Tuning a minibinder against a DUF1934 domain-containing protein

The target, a DUF1934 domain-containing protein from Intestinibaculum porci (possibly just one domain of it): MRKKIYYKAVFDYGSHKESLTYEELGDYSFENNFHVVRFTTKDGAMRLQYNEEEVILHHDASHLLFSIVQEIDNDYSSAHGMIPLRTKVEKLSGDDQTLKFIYCLYQGEMLVSHVYIMMRMSDLSEDA

The starting binder, 64 residues long: RILPGSLAYRNAPGYSREETRDGDSVTRIERWEWDPSLTEEDFKAIVDADFERESPEALRRLGR

The predicted pose of the binder on its target:
């Protein structure tokens, strides 16, 4: 189903912060007990899959896995090979209209970033 | 105050903003330095308030 997507991520790296906002047309579906949201930006293809317990975040060729019940070790694909990154979820709440998702990203024992993702999906007018 | 958590970081030291618009497609990147007087809970509250105020419709009406 076509939707208007508002996606915002705020990255806390300690001494400085960044935000990334996308406003795009995209697609929403519900498949295998996951909400699935897809949109393409100038920076690549995005896909978010989420339910009450898990998130799978894809950006182009890279992805991260998340769970509210346990920290997950990920092999993150970079230009220089696989980087072991561990995800820890602080908050996960989402439905067919909104996602609010907060997590920490670790490399070893070092906190790399604290990330806040908010996404809203709005109906479109049925225009031709 | 929570006024405008989004306004707080846009006034922060070292703030920069880049935005690309192509019809309804928008990409926006903001960067700023963290105020060391703020706690992590203060930051979380700012982000939460920012999300409630920065819906696509609200931002378009404000001309941002």
């Amino acid at each position: 189903m076509r939707k208007k997507i508002y996606y915002k991520a705020v990255f806390d790296y300690g001494s400085h912060k960044e935000s990334l906002t996308y406003e795009e047309l995209g697609d929403y579906s519900f498949e295998n007990n996951f909400h699935v949201v897809r949109f393409t930006t100038k920076d690549g293809a995005m896909r978010l899959q989420y339910n009450e317990e898990e998130v799978i975040l894809h950006h182009d060729a890279s992805h991260l896995l998340f769970s509210i019940v346990q920290e997950i070790d990920n092999d993150y694909s970079s230009a220089h090979g696989m980087i072991p990154l561990r995800t820890k979820v602080e908050k996960l709440s989402g439905d067919d209209q909104t996602l609010k998702f907060i997590y920490c990203l670790y490399q070893g024992e070092m906190l790399v970033s604290h990330v806040y993702i908010m996404m809203r999906m709005s109906d479109l007018s049925e225009d031709a | 105050r929570i006024l405008p958590g989004s306004l707080a970081y846009r006034n922060a030291p070292g703030y920069s903003r880049e935005e690309t618009r192509d019809g309804d497609s928008v990409t926006r990147i903001e960067r700023w330095e963290w105020d060391p007087s703020l706690t992590e809970e203060d930051f979380k509250a700012i982000v939460d308030a920012d999300f409630e105020r920065e819906s696509p419709e609200a931002l378009r009406r404000l001309g941002r």

The site has two parts. The binder's second strand pairs, backbone to backbone, with the target stretch from Lys17 to Glu23, and the loop after that strand reaches target Ser15. The binder's helix lies across the face of the target's sheet, where Tyr6, Val10, Tyr116 and Met118 offer aromatic and nonpolar surface among charged residues such as Lys8, Glu90 and Lys100.

All structures and outcomes here are computed rather than measured, so treat them as plausible guesses. Each round starts from the best design so far and is judged against it, and every mutation is in the binder.

1. Carrying Arg31Leu + Glu54Asp, the binder is predicted to be impaired in binding relative to the starting design. In that design, binder Arg31 on the pairing strand forms a salt bridge with target Glu18, while Glu54 on the helix forms one with target Lys8. Leucine removes the first charge and aspartate shortens the reach of the second. The variant cannot be placed reliably on the target, and either mutation could be responsible. Neither is kept.

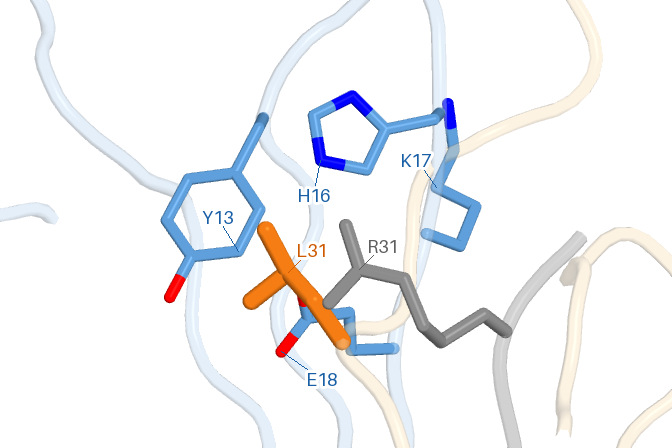
Arg31Leu, laid onto the earlier pose near target Tyr13, His16, Lys17 and Glu18, with the old side chain gray, the new one orange and target residues blue. Only one of the repeated predictions is pictured each time, with dashes for its possible hydrogen bonds; only those that persist from model to model count as bonds in the text.

2. Trp32Met renders the binder neither more nor less potent in its predicted binding. Binder Trp32 rests against target Val10, Lys17, Glu18 and Ser19. Methionine keeps only the packing and backbone hydrogen bonding with Lys17, but elsewhere binder Ile29 now meets target Leu20, and binder Glu54 gains a hydrogen bond to target Tyr6. These gains may offset the loss of the ring. With no clear advantage to the change, tryptophan stays.

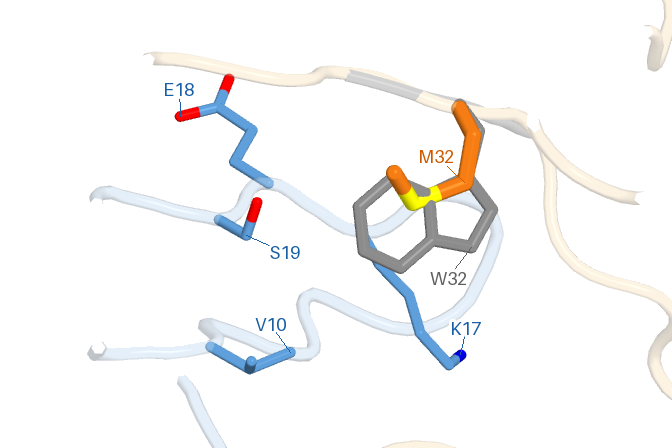
Trp32Met beside target Val10, Lys17, Glu18 and Ser19.

3. One would expect the Val26Ala variant to bind the target more weakly than the starting design does. Binder Val26 pairs its backbone with target Glu23 and also packs against that residue. Alanine could make the same backbone bonds, but it offers less surface and favors a strand less than β-branched valine does. That may loosen this end of the pairing, though there is no dependable model of the complex to check. Valine is retained.

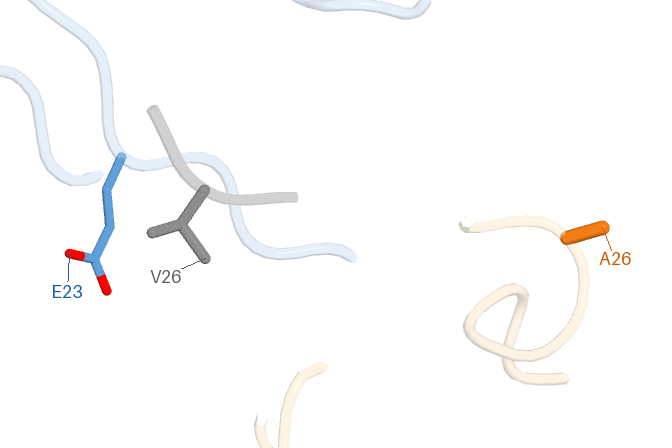
Val26Ala, overlaid on the earlier pose next to target Glu23.

4. Glu30Gln + Glu33Trp: a worse binder, by prediction. Binder Glu30 pairs with the backbone of target Ser19 and makes a further hydrogen bond to it, whereas Glu33 only grazes target Ser15 and His16. The mutations remove negative charge from the strand and put a bulky ring at the fringe of the site. The variant's position on the target is uncertain, so I can't say which matters, and the pair is dropped.

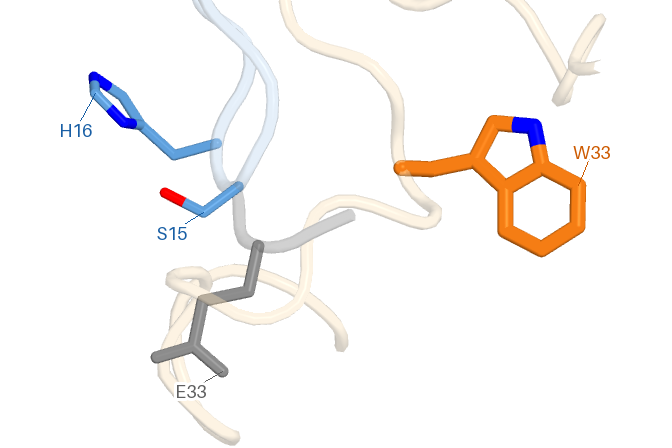
Glu33Trp, overlaid on the earlier pose near target Ser15 and His16.

5. I'd call Thr20Tyr + Arg31His a predicted loser for binding the target. Binder Thr20, on the first strand, leans on target Lys42, and tyrosine would need much more room there. Histidine is shorter than arginine and mostly neutral, so it is probably a poorer partner for target Glu18. No trustworthy pose emerges to test either idea, and the starting design stands.

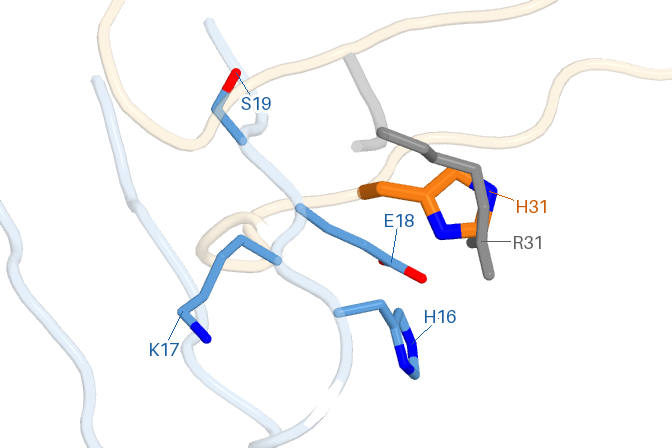
Arg31His, set on the earlier pose with target His16, Lys17, Glu18 and Ser19.

6. It would seem that Arg28Glu + Glu54Leu leaves predicted affinity for the target far lower. Both original residues are in salt bridges, binder Arg28 with target Glu23 and binder Glu54 with target Lys8. In the old pose, Glu28 would face another acid and Leu54 would offer the lysine no charge. Spoiled charge pairing is a reasonable inference, although the variant has no reliable placement and the mutations are not tested separately. Both are discarded.

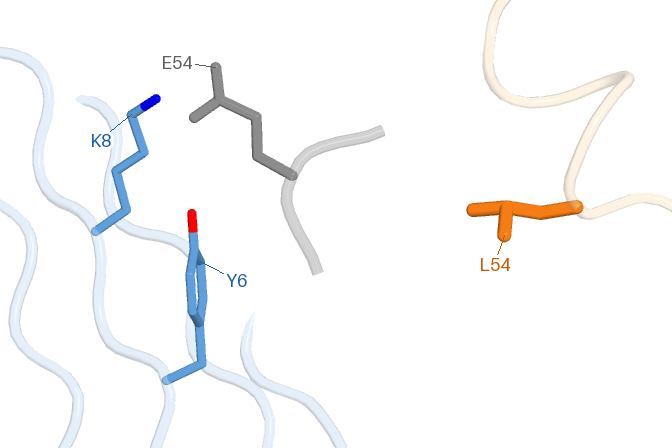
Glu54Leu, set on the earlier pose with target Tyr6 and Lys8.

7. Carrying Arg31Asn, the binder is greatly impaired in modelled binding relative to the starting design. This round isolates position 31, and that change alone leaves the complex without a convincing pose. Asparagine is polar, but it has neither the length nor the positive charge that arginine brings to target Glu18. Leucine and histidine fall short in similar ways, which suggests that losing arginine also contributes in rounds 1 and 5. Arg31 stays.

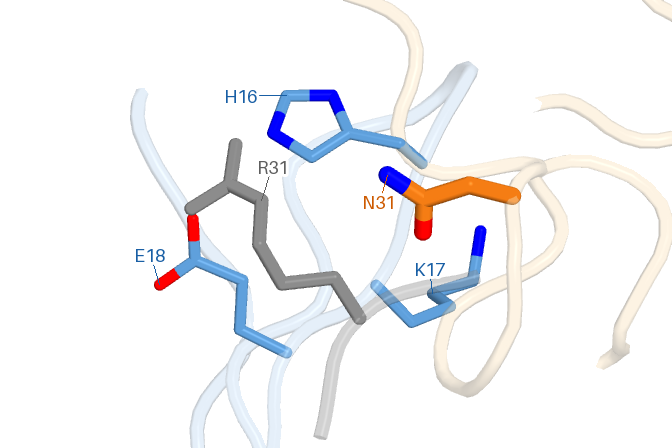
Arg31Asn, superimposed on the earlier pose beside target His16, Lys17 and Glu18.

8. Val26Leu + Arg31Phe renders the binder less potent at binding the target, as computed. Leucine keeps a nonpolar side chain next to target Glu23 but gives up valine's β-branching, and phenylalanine offers target Glu18 bulk without charge. Given round 7, losing the arginine could be enough to explain this. With the pose again uncertain, we learn little about leucine itself, and neither mutation goes forward.

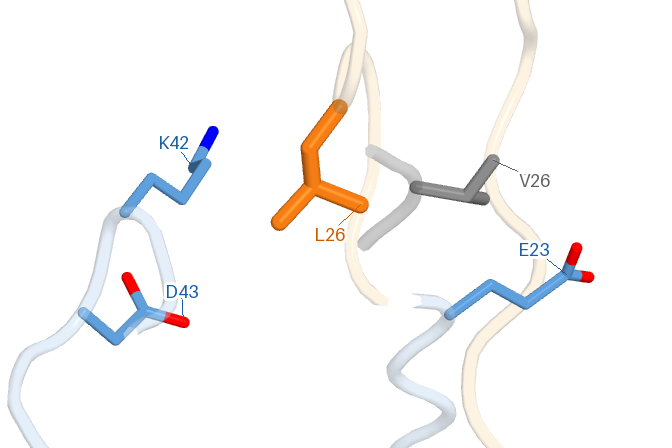
Val26Leu, superimposed on the earlier pose beside target Glu23, Lys42 and Asp43.

9. One would expect the Thr27Val + Lys44Glu variant to bind the target more tightly than the starting design does. Binder Val27 sits against target Tyr22 and Lys42 just as threonine does, with a methyl in place of the hydroxyl, which may better suit the ring and the lysine's hydrocarbon stem. Binder Glu44 stays on target Tyr116 but gives up the salt bridge to target Glu90. Elsewhere, binder Phe51 and Pro56 gain contact with target Arg120, while binder Glu54 loses its bridge to target Lys8. Credit cannot be split, and both mutations enter the best design so far.

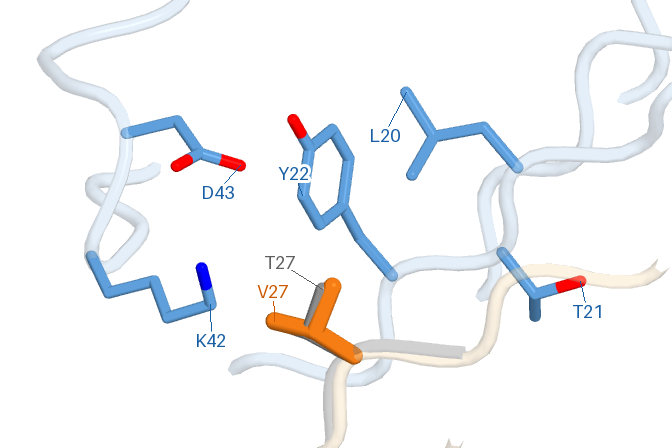
Thr27Val among target Leu20, Thr21, Tyr22, Lys42 and Asp43.

10. Trp32Met, now on the updated design: a far worse binder in the prediction. Tryptophan still covers target Val10, Lys17, Glu18 and Ser19, and this time replacing it leaves no credible bound arrangement. The same mutation is neutral in round 2, so its effect evidently depends on the rest of the binder, though the contacts don't show how. It is not adopted here.

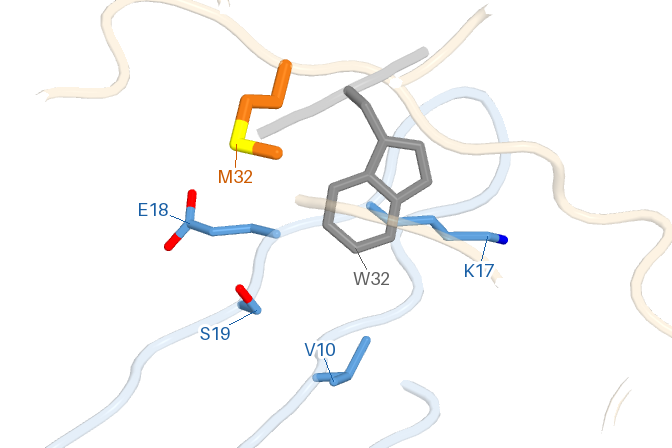
Trp32Met, laid onto the earlier pose with target Val10, Lys17, Glu18 and Ser19.

11. I'd call Phe43Val a predicted winner for binding the target. On the binder's helix, Phe43 touches target Val10, Asp12 and Lys17, whereas valine touches Lys17 and Tyr116. Its neighbor Glu44 now reaches target Lys91 and Lys100, favorable company for an acid, although the contacts from binder Phe51 and Pro56 to target Arg120 gained in round 9 go. The smaller side chain may let this part of the helix settle better on the sheet. Val43 is carried forward.

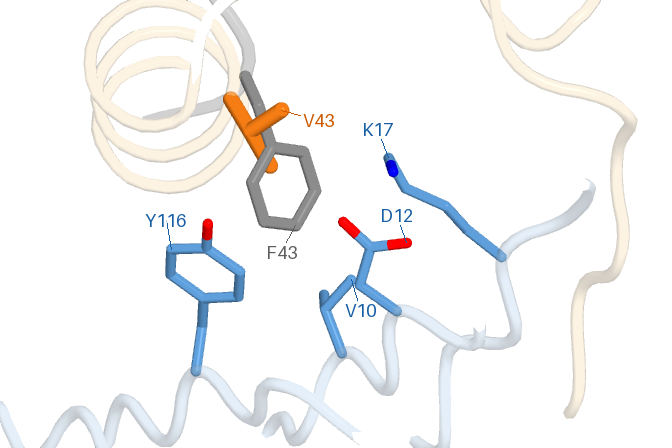
Phe43Val with target Val10, Asp12, Lys17 and Tyr116.

12. It would seem that Ser55Tyr leaves computed affinity much lower. Binder Ser55 nestles against target Tyr6 and Arg120 and hydrogen-bonds to the arginine. Tyrosine keeps Tyr6 but bonds to target Glu23 instead, and a turn further along, binder Leu59 loses its packing on target Ile5, Tyr6 and Met121. My reading is that the ring props the end of the helix away from the sheet, at a cost its new contacts cannot repay. Serine stays.

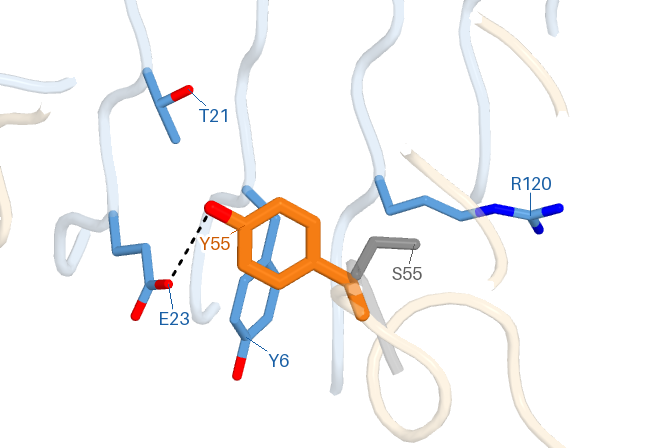
Ser55Tyr with target Tyr6, Thr21, Glu23 and Arg120.

13. Carrying Trp32Met, this time alongside Val43, the binder is predicted to be improved in binding over the best design so far. As in round 2, methionine holds on only to target Lys17. Further away, binder Glu54 gains packing on target Tyr6 and binder Arg61 a salt bridge to target Glu23, while binder Glu30 and Asp50 lose their bridges to target Lys8. Positions 32 and 43 both meet target Lys17, so shrinking one plausibly changes what fits at the other, though the local contacts alone don't explain the gain. Met32 is kept.

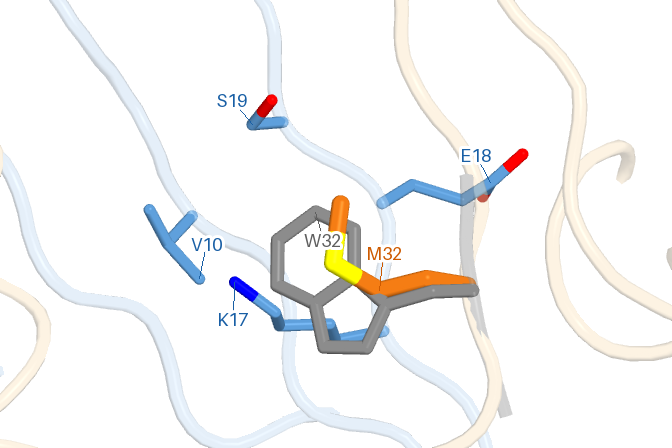
Trp32Met next to target Val10, Lys17, Glu18 and Ser19.

14. Leu3Met + Trp34Thr renders the binder more potent in its modelled binding. Binder Leu3 touches target Tyr76, while Met3 has no consistent partner on the target. Binder Trp34 pairs with the backbone of target Ser15 and leans on Lys17, whereas Thr34 hydrogen-bonds to the backbone of target Gly14 and His16. A small polar residue may suit that target loop, but neither mutation is tested alone. Both go forward.

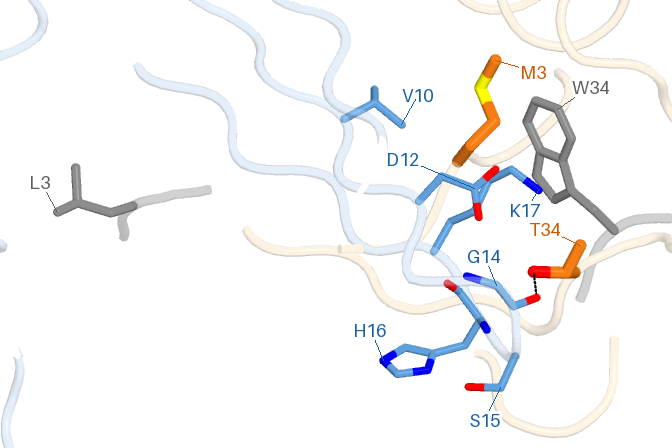
Leu3Met + Trp34Thr, with the old binder laid onto the new pose and target Val10, Asp12 and Gly14 through Lys17 drawn.

15. One would expect the Arg31Asp + Met32Arg variant to bind far more weakly than the best design so far. By now binder Arg31 packs along target His16 and Glu18, and aspartate replaces that packing with a negative charge close to Glu18. Binder Arg32 keeps the backbone pairing with target Lys17, though it brings a positive side chain to a positive neighbor. Repulsion at position 31 fits the earlier rounds, but position 32 may share the blame. The pair is rejected.

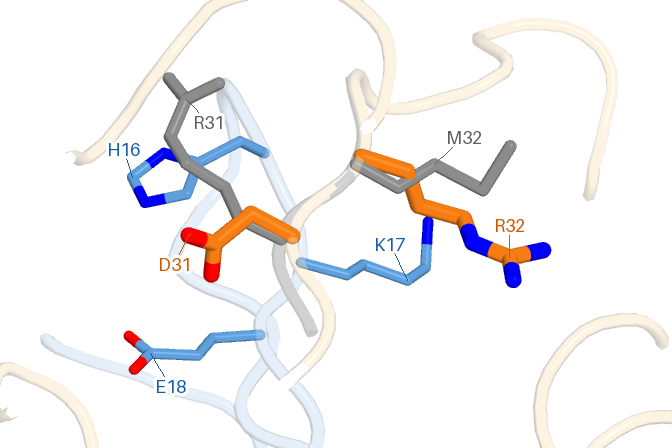
Arg31Asp + Met32Arg opposite target His16, Lys17 and Glu18.

16. Glu52Asp: a much worse binder, according to the prediction. The salt bridge from this helix position to target Arg120 survives. However, binder Ser55 loses its hydrogen bond to that arginine, binder Ala58 comes off target Tyr6, and binder Thr20 comes off target Lys42. Perhaps the shorter acid keeps its bridge only by pulling the arginine or the helix out of place. Glu52 remains.

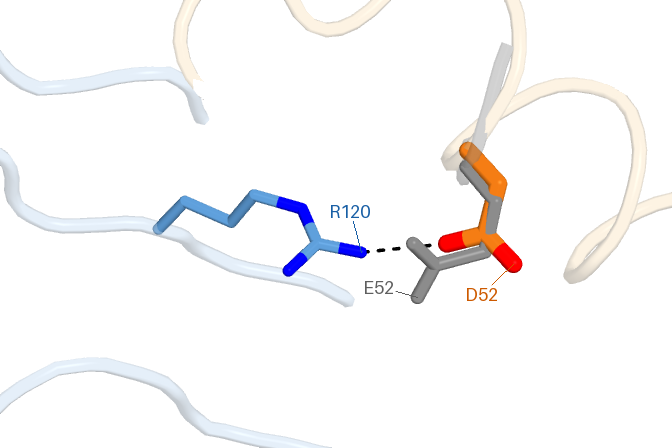
Glu52Asp beside target Arg120.

17. I'd call Glu54Gln a heavy loser for predicted binding. Binder Glu54 here hydrogen-bonds to target Tyr6 and forms a salt bridge with target Lys8, while glutamine merely rests on Tyr6. The binder shifts, and its Ser55 loses hold of target Tyr6 and Arg120. Since the two side chains are nearly the same size, the carboxylate probably helps position the helix. The mutation is left out.

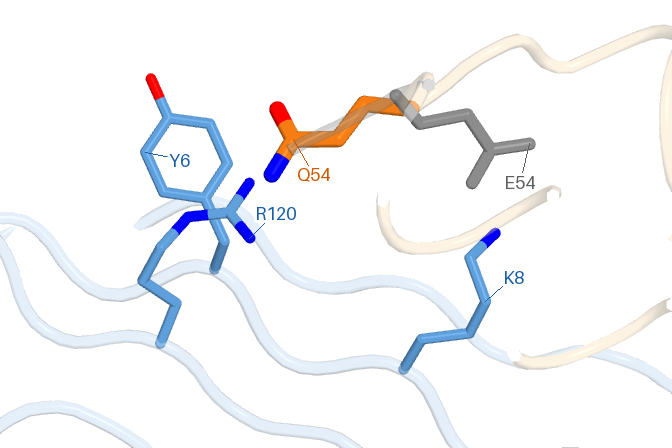
Glu54Gln with target Tyr6, Lys8 and Arg120.

18. It would seem that Leu62Tyr leaves expected affinity lower. Just past the helix, binder Leu62 lies against target Lys4, Glu24 and Leu25, with a backbone hydrogen bond to Lys4. Tyrosine makes no lasting contact with the target. The pose moves, and despite some new helix contacts, binder Arg28 loses its bridge to target Glu23 and binder Glu54 its hydrogen bond to target Tyr6. The larger, flat ring probably fits poorly where leucine sits, and Leu62 is retained.

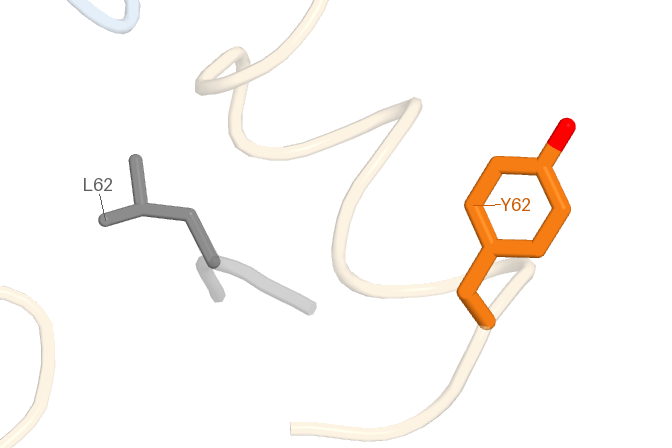
Leu62Tyr, with the old binder laid onto the new pose and no target residue near enough to draw.

The best design overall is the one from round 14, which carries Leu3Met + Thr27Val + Trp32Met + Trp34Thr + Phe43Val + Lys44Glu. Its interface is modelled with confidence, and it is predicted to bind far better than the start.

Its sequence: RIMPGSLAYRNAPGYSREETRDGDSVVRIERMETDPSLTEEDVEAIVDADFERESPEALRRLGR

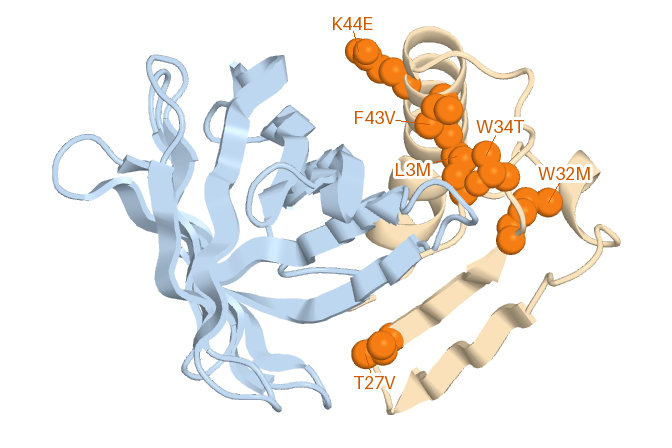
The whole final complex, with the target pale blue, the binder pale orange and side chains that differ from the start as orange spheres.

So what does this target want? Along its Lys17 to Glu23 stretch, the predictions favor a binder strand that pairs through the backbone at positions 26, 28, 30 and 32. They prefer valine over alanine at 26, and the best design has another valine at 27, against target Tyr22 and Lys42. Long, positive side chains suit the target's acids, with binder Arg28 facing Glu23 and Arg31 lying along Glu18. Every variant lacking Arg31 fares worse, yet in the final model it packs without a salt bridge, so its length may matter as well as its charge.

On the sheet face, the predictions favor a helix with compact Val43 and nonpolar Val47 and Phe51 over target Tyr116, Val10 and Met118. Around these, binder acids meet target bases: Glu44 with Lys91 and Lys100, Asp48 with Lys100, Glu52 with Arg120, and Glu54 with Lys8. Position 52 needs glutamate's reach, and position 54 appears to need its charge. A small Ser55, followed by Leu59 and Leu62, seats the far end of the binder near target Lys4 and Tyr6.

The predictions argue against tyrosine at binder positions 55 and 62, against acids facing target Glu18 or Glu23, and against assuming that a conservative swap is harmless. Near target Gly14 to Lys17, they end up favoring Met32 and small, polar Thr34 over tryptophans, with two cautions: Thr34 is only tested together with Met3, and Met32 helps only once Val43 is in place.